# An antibody Fv against macrophage migration inhibitory factor

The starting design is an antibody Fv modelled against macrophage migration inhibitory factor (MIF) from Oscillospiraceae.

Target: MPYVQVRVSVPLTQEQIEKLAAETLNSIDLIPGKSAPVTMAEIIPDCNLYFGTVDGEPCAIVDVAANNSPDSTDLKAYSKHVCKALNEIAGIELGRIYIKHHANPEWHTGRMFIE

Starting Fv: VH: DVQLQESGPSLVKPSQTLSLTCSVTGDSISGEIVSWIRKFPGNRLEYMGYVYDDDIYYYNPSLKSRISITRDTSKNQYYLDLNSVTTEDTATYYCANYSMTYWGQGTLVTVSA VL: DIVLTQSPATLSVTPGNSVSLSCRASQSVYNSLHWYQQKSHESPRLLIKYIEILESGIPSRFRGRGRGTRFRLSINSVETEDFGMYFCQQSFLKPRTFGGGTKLEIK

Structure prediction before any mutation:
């Protein structure tokens, strides 16, 4: 049930999109109790994102939504991995990446409400 | 793909520190976080912990303050230190990536007087 | 810690027959249960992740099923290369833990 939304300010090839999706999904178990098969990752290239100035330099912002607020060490491990993936796959400098973690206790699947 | 290889002494005396090195080559993303696992005589496996860096790591509480897992990013090497060993620490020691999809060959460490 | 109990401890089978191995968890691990194979003098090899997903390169005669606290690994038409140890492993809570193993041996 985690949802990870990755927005980058640059175009990405389909191969880069799939690699980023794989890294965000396959590393989700750095956060205990999370698993890739129930996680959605969305990779959005070509966003109109500006960091500090309107200069066109590459940047990214990531939203990680999960049903609880785990220990910050686990969030740091996941965030650092996603930052490394964005840097190596998409060429985004580490200092130009923000990651936000959200605790969303209420979810509805296609079958049932979860609280 | 990631390749991992353990190295270190095969014999350690009781009360000493067991020190092992894991050398990692291949994919830098998959190989960034290294786990240590040991297999005792009798086929019991124990997850010992992982290291990402100085701030981000995990140690199995069963090992308490005896364990330290560290890395040298310049050498892409990861280190296991287990202090105050006893004969009960005799095991085959493995390093693996975080998802435990790639494993080293393992190294048998015997703790004996 | 989450305790994983595997049964049977040893399973003797004639090649060509099918087998099923059991793993029981002391509490729900949801879908965070995985299966490893270890042959003599080799490192553990991931077979199945998240109950039922075969790792790349694993033959389709291996199949995982289960949910919650009860899991099974099935091997359809056992081949001679399948003999060895099998471990279940959970990643739901820290520390990760392994079952005590099932030895698959020739009858």
């Amino acid at each position: 049930m985690p949802y990870v939304q990755v927005r980058v300010s640059v175009p990405l090839t389909q191969e880069q999109i799939e690699k980023l999706a794989a890294e965000t999904l396959n590393s989700i178990d750095l956060i205990p109790g999370k698993s890739a098969p129930v996680t959605m990752a969305e990779i959005i290239p070509d966003c109109n994102l500006y960091f500090g100035t309107v200069d066109g330099e590459p940047c990214a912002i990531v939203d990680v939504a999960a049903n609880n607020s785990p220990d910050s060490t686990d969030l740091k491990a996941y965030s650092k991995h996603v930052c490394k993936a964005l840097n190596e796959i998409a060429g985004i400098e580490l200092g130009r990446i923000y990651i936000k973690h959200h605790a969303n206790p209420e979810w509805h699947t296609g079958r049932m409400f979860i609280e | 793909d990631v390749q991992l290889q353990e190295s270190g002494p095969s014999l350690v005396k009781p009360s000493q520190t067991l020190s092992l090195t894991c050398s990692v080559t291949g994919d830098s993303i998959s190989g960034e976080i290294v786990s240590w696992i040991r297999k005792f005589p009798g086929n019991r496996l124990e997850y010992m912990g992982y290291v990402y860096d100085d701030d981000i790591y995990y140690y199995n509480p069963s090992l308490k303050s005896r364990i330290s897992i560290t890395r040298d990013t310049s050498k892409n090497q990861y280190y296991l230190d287990l202090n105050s060993v006893t004969t009960e620490d005799t095991a085959t020691y493995y390093c693996a990536n975080y998802s435990m999809t790639y494993w080293g060959q393992g190294t048998l460490v015997t703790v004996s007087a | 810690d989450i305790v994983l109990t595997q049964s049977p401890a040893t399973l003797s089978v004639t090649p060509g027959n099918s087998v099923s191995l059991s793993c029981r968890a002391s509490q729900s691990v949801y879908n965070s249960l995985h299966w490893y194979q270890q042959k003599s003098h080799e490192s553990p090899r991931l077979l199945i992740k998240y109950i039922e997903i075969l790792e790349s390169g694993i033959p389709s005669r291996f199949r995982g099923r289960g949910r919650g606290t009860r899991f099974r690994l099935s091997i359809n038409s056992v081949e001679t290369e399948d003999f060895g140890m099998y471990f279940c492993q959970q990643s739901f809570l820290k520390p990760r833990t392994f079952g005590g193993g099932t030895k698959l041996e020739i009858k």

Numbering runs sequentially along each chain. Residues marked heavy or light are the antibody's, and all others are MIF's. The heavy chain lies across helices bearing Asp29, Leu30, Lys80 and Glu88, while the light chain mainly covers the loop from Pro32 to Pro37. Every structure and effect on binding here comes from computation, not experiment.

## The second and third CDR loops

The first variant puts valine in place of heavy Ile56, which rests against Lys76, Ala77 and Lys80. Following this swap, the Fv is predicted to bind more strongly, and the variant becomes the working design. Valine keeps those contacts, and heavy Asp55 gains a salt bridge to Lys76. The smaller side chain may let the loop settle against the helix.

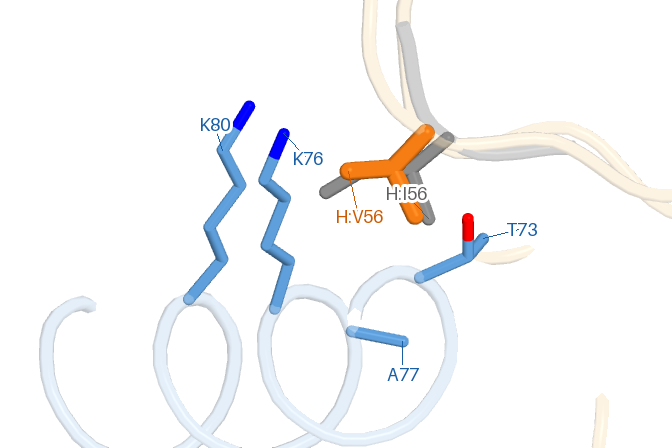
Valine in place of heavy Ile56 near Lys76, Ala77 and Lys80, with the old side chain gray, the new one orange and target residues blue. Dashes in these pictures mark polar contacts in a single prediction; the discussion ignores those that don't recur across predictions.

Next, isoleucine returns in place of heavy Val56, while glutamate replaces both light Ile53, which touches Pro37, and light Lys94, which lies on Pro32 and pairs with Asp74. Predicted binding worsens. The Fv adopts a different pose, with heavy Ile56 on Pro37, light Glu53 paired with Lys80 and light Glu94 lacking a steady partner. Reversing the charge facing Asp74 plausibly contributes.

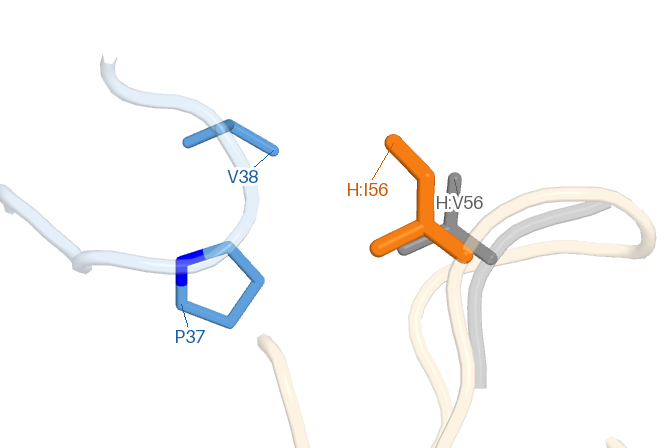
Isoleucine in place of heavy Val56 near Pro37 and Val38, with the old binder laid onto the new pose.

Leucine now goes in place of heavy Tyr52, which leans on Lys80, and tryptophan in place of light Phe92, which sits against Gly33. With these swaps, computed affinity rises, and both join the working design. Heavy Leu52 reaches Ala77 as well as Lys80, and heavy Glu32 gains a hydrogen bond to His81. Light Trp92 keeps its predecessor's backbone hydrogen bond to Gly33. The contacts point toward leucine's fit, though the swaps came together.

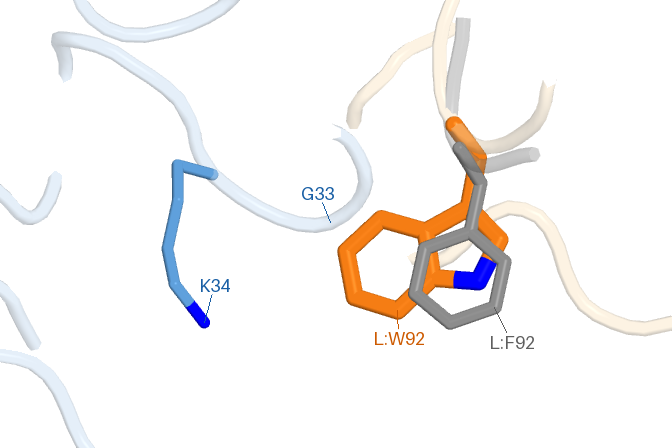
Tryptophan in place of light Phe92 beside Gly33 and Lys34.

Another variant puts glutamine in place of heavy Tyr98, which covers Asp29 and Leu30, and phenylalanine in place of light Tyr50. Both tyrosines hydrogen-bond to Asp29, the heavy one to its backbone. This Fv is expected to bind more weakly. Heavy Gln98 still bonds to Asp29 but no longer packs against it. Light Phe50 lacks the hydroxyl for its bond, and light Arg96 loses its salt bridge to Asp29. Weaker support around that aspartate may be the cost.

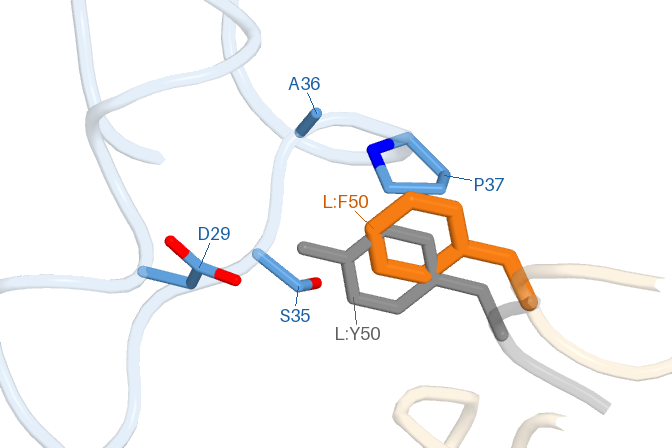
Phenylalanine in place of light Tyr50 near Asp29, Ser35, Ala36 and Pro37.

## Heavy CDR1 and the Glu88 edge

Heavy Ser28 hydrogen-bonds to Glu88. With tryptophan in its place, modelled binding worsens sharply. The ring lies against Lys84, the Glu88 bond disappears, and heavy Glu32 and heavy Leu52 lose His81 and Ala77, respectively. Bulk here seems to disturb the fit along the helix.

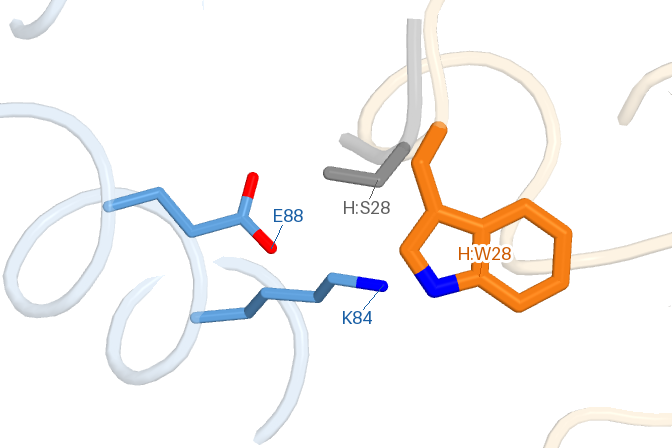
Tryptophan in place of heavy Ser28 near Lys84 and Glu88.

Asparagine then replaces heavy Ser28, alongside valine in place of heavy Ile33, which touches Leu30, and phenylalanine in place of light Tyr50, the partner of Asp29. Predicted affinity falls steeply. No reliable binding arrangement emerges, so contacts cannot show which swap matters most.

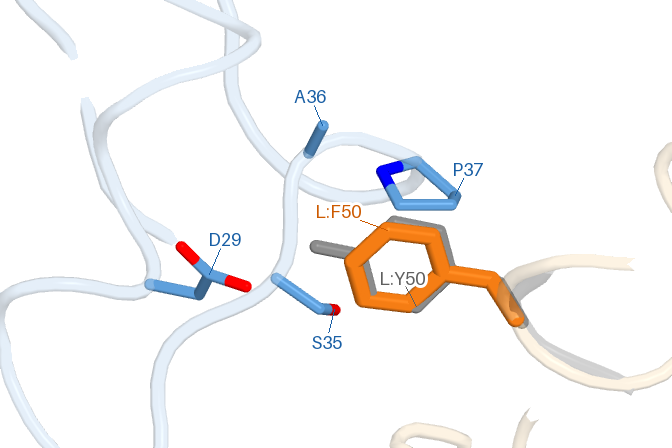
Phenylalanine in place of light Tyr50 near Asp29, Ser35, Ala36 and Pro37, with the variant laid onto the earlier design's pose.

## Around Ala77, Leu30 and the Pro32–Pro37 loop

Tyrosine goes in place of both heavy Leu52, which spans Ala77 and Lys80, and light Lys94, which pairs with Asp74. The Fv is predicted to bind far more weakly. Heavy Tyr52 misses Ala77, and heavy Asp55 loses a salt bridge to Lys80. Light Tyr94 keeps Pro32 and bonds to the Leu30 backbone, but that apparently cannot offset the lost charge pairs and packing.

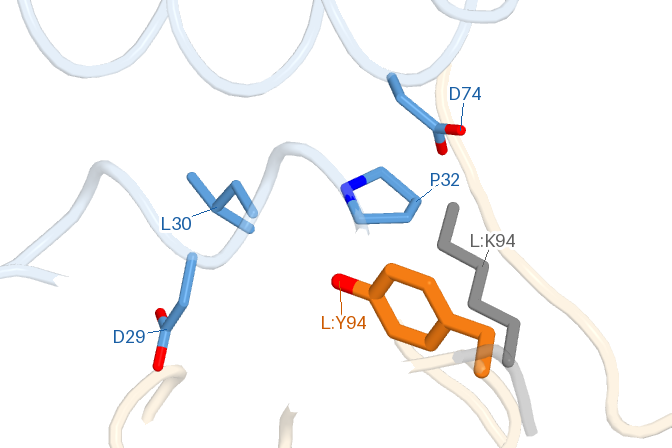
Tyrosine in place of light Lys94 near Asp29, Leu30, Pro32 and Asp74.

The next variant puts tryptophan in place of heavy Tyr57 and light Ile53, which only graze Thr73 and Pro37, respectively, and phenylalanine in place of heavy Tyr98, over Asp29 and Leu30. Computed binding improves, and all three enter the working design. Light Trp53 covers Ala36 and Pro37, and light Asn31 now touches Pro37 too. Heavy Phe98 keeps its packing without the hydrogen bond, while heavy Trp57 stays peripheral. Broader cover of the nonpolar loop is a plausible explanation, though no swap is isolated.

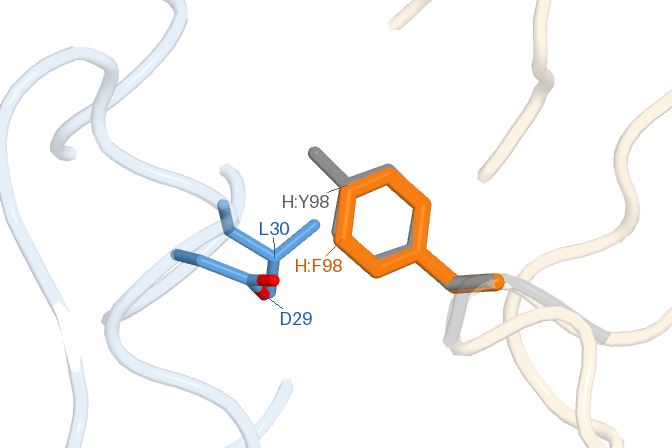
Phenylalanine in place of heavy Tyr98 beside Asp29 and Leu30.

Tyrosine next replaces heavy Glu32, which bonds to His81 and rests on Lys84, and lysine replaces light Ser32, which brushes Lys34 and Ser35. Expected affinity falls. Heavy Tyr32 lies along Lys80, His81 and Lys84, and light Lys32 pairs with Asp29 and bonds to the Lys34 backbone. Added contact does not explain a decline, but losing the His81 bond and an acid among lysines might.

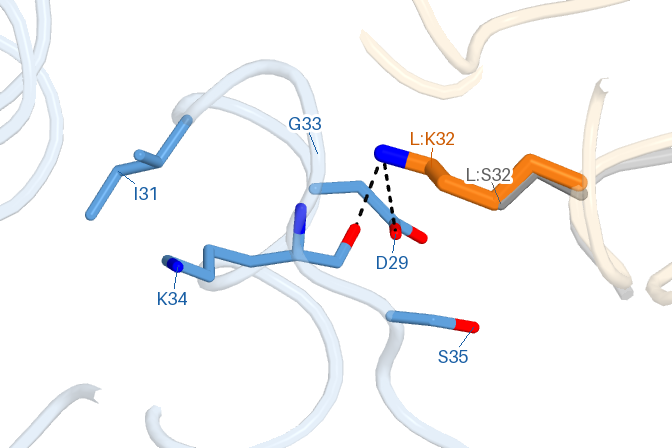
Lysine in place of light Ser32 near Asp29, Gly33, Lys34 and Ser35.

Now glutamine goes in place of heavy Ser28, the partner of Glu88. Asparagine replaces light Tyr50, which bonds to Asp29 and covers Ser35 through Pro37, and alanine replaces light Trp53, on Ala36 and Pro37. This Fv is modelled to bind more weakly. Heavy Gln28 loses Glu88, light Asn50 keeps only Pro37, and light Ala53 has no lasting contact. The missing bonds and rings could each contribute.

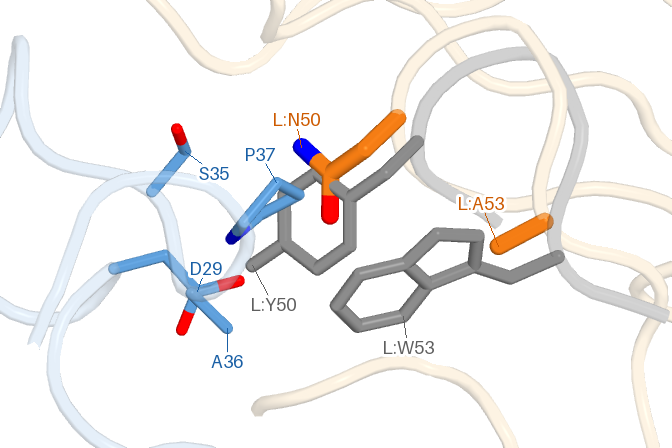
Asparagine in place of light Tyr50 and alanine in place of light Trp53, near Asp29, Ser35, Ala36 and Pro37.

With phenylalanine back in place of light Trp92, against Gly33, predicted binding roughly holds, and the working design keeps tryptophan. Both the packing and the backbone hydrogen bond survive, so ring size seems unimportant. This suggests that heavy Leu52 supplied the earlier gain, although the surrounding design has since changed.

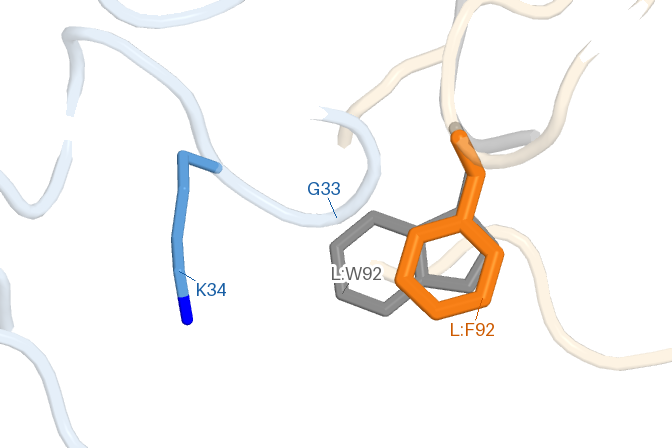
Phenylalanine in place of light Trp92 beside Gly33 and Lys34.

## Along the Lys80 helix

Lysine goes in place of heavy Glu32, by His81 and Lys84, tyrosine in place of heavy Phe98, on Asp29 and Leu30, and leucine in place of light Ser32, near Lys34 and Ser35. Computed affinity drops sharply. Heavy Tyr98 regains its bond to the Asp29 backbone, and light Leu32 touches Gly33 and Ser35. Heavy Lys32, however, lies against Lys84, and the bonds to His81 and Glu88 vanish. Charge repulsion may be displacing the heavy loop.

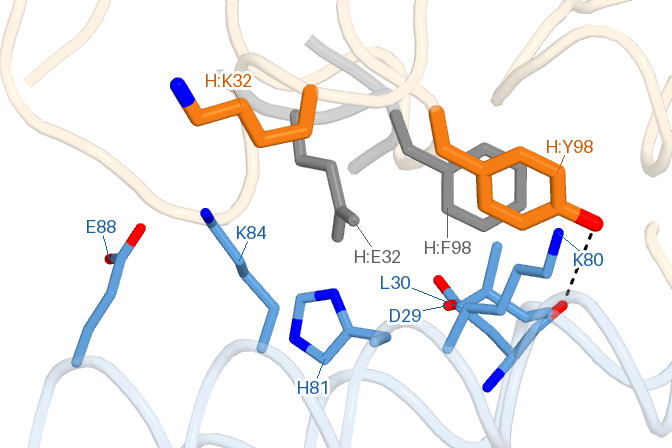
Tyrosine in place of heavy Phe98 and lysine in place of heavy Glu32, with Asp29, Leu30, Lys80, His81, Lys84 and Glu88.

Asparagine in place of heavy Ser28, which bonds to Glu88, is now tried alone. The Fv is predicted to bind more weakly. Asparagine merely skims Lys84 and Glu88. Like glutamine and tryptophan, it fails to reproduce serine's bond, suggesting that the geometry suits a short hydroxyl side chain.

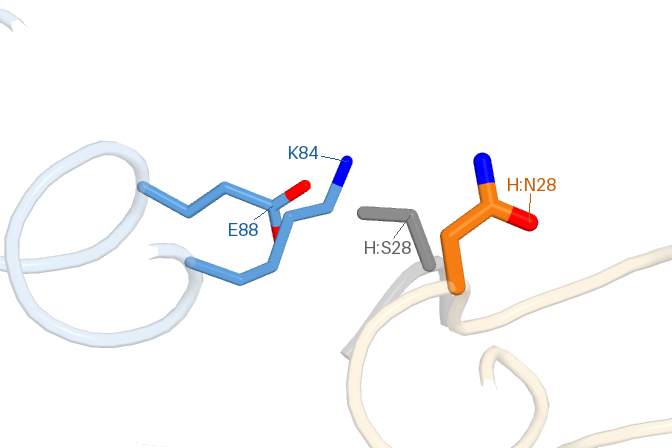
Asparagine in place of heavy Ser28 near Lys84 and Glu88.

Isoleucine then replaces heavy Leu52, on Ala77 and Lys80, and asparagine replaces heavy Asp53, which forms a salt bridge with Lys80. Modelled binding worsens greatly. Heavy Ile52 trades Lys80 for Leu30, neutral heavy Asn53 hardly reaches Lys80, and heavy Asp55 loses its pairing with Lys76. A loosened hold on these lysines is the likely cause.

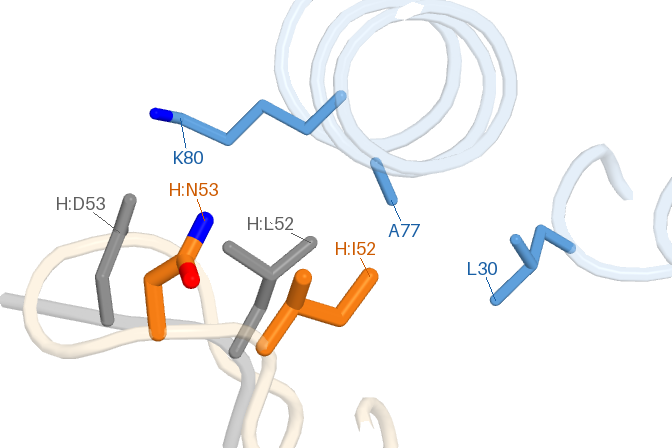
Isoleucine in place of heavy Leu52 and asparagine in place of heavy Asp53, near Leu30, Ala77 and Lys80.

Isoleucine again replaces heavy Leu52, this time with alanine in place of light Asn31, which bonds to Ser35 and touches Pro37. Expected affinity falls. Light Ala31 cannot make that bond, and heavy Ile52 keeps Ala77 but again misses Lys80. Branching closer to the backbone may suit this spot less well, though either swap could be responsible.

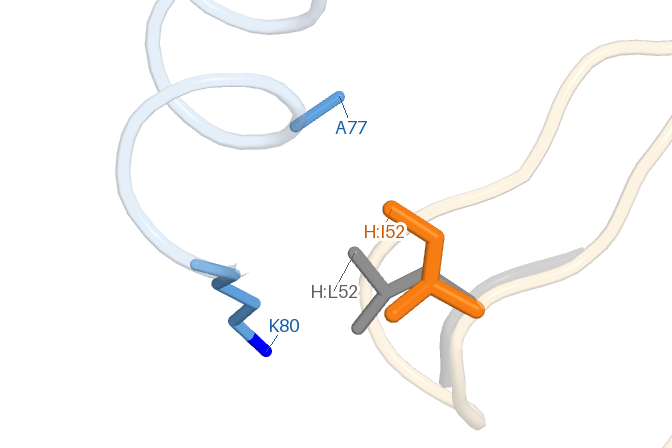
Isoleucine in place of heavy Leu52 beside Ala77 and Lys80.

## What this MIF surface wants

The best design carries heavy Leu52, Val56, Trp57 and Phe98, plus light Trp53 and Trp92. It is predicted to bind far more strongly than the start, with a confidently modelled interface.

Final Fv: VH: DVQLQESGPSLVKPSQTLSLTCSVTGDSISGEIVSWIRKFPGNRLEYMGYVLDDDVWYYNPSLKSRISITRDTSKNQYYLDLNSVTTEDTATYYCANFSMTYWGQGTLVTVSA VL: DIVLTQSPATLSVTPGNSVSLSCRASQSVYNSLHWYQQKSHESPRLLIKYIEWLESGIPSRFRGRGRGTRFRLSINSVETEDFGMYFCQQSWLKPRTFGGGTKLEIK

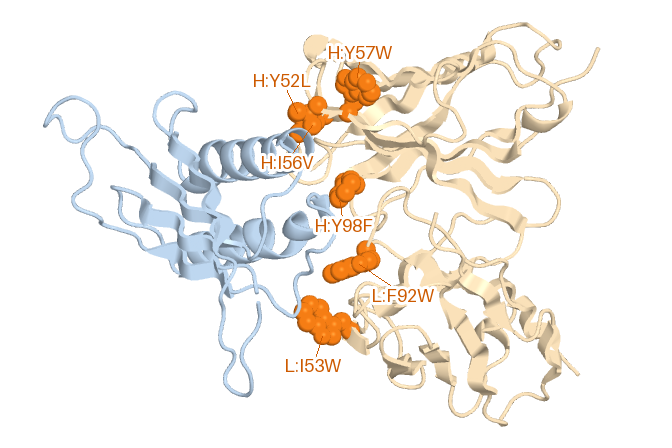
The final complex, with MIF pale blue, the Fv pale orange and side chains that differ from the start as orange spheres.

Along the helices, the predictions favor compact hydrophobic residues flanked by acids. Heavy Leu52 and heavy Val56 cover Ala77 and Lys80, heavy Asp53 and heavy Asp55 engage the lysines, and heavy Glu32 bonds to His81. Heavy Ser28 supplies a small hydroxyl to Glu88, beside the packing of heavy Ile29.

Elsewhere they favor rings with well-placed polar partners: heavy Phe98 over Leu30, light Tyr50 and light Trp53 over Ala36 and Pro37, and either phenylalanine or tryptophan at light 92. Light Asn31 bonds to Ser35, while light Lys94 and light Arg96 pair with Asp74 and Asp29, respectively.

The predictions argue most directly against enlarging heavy Ser28. Combined swaps also caution against removing the acids facing Lys80 and Lys84, the positive charge facing Asp74, or the hydroxyl of light Tyr50, even when the replacements make new contacts.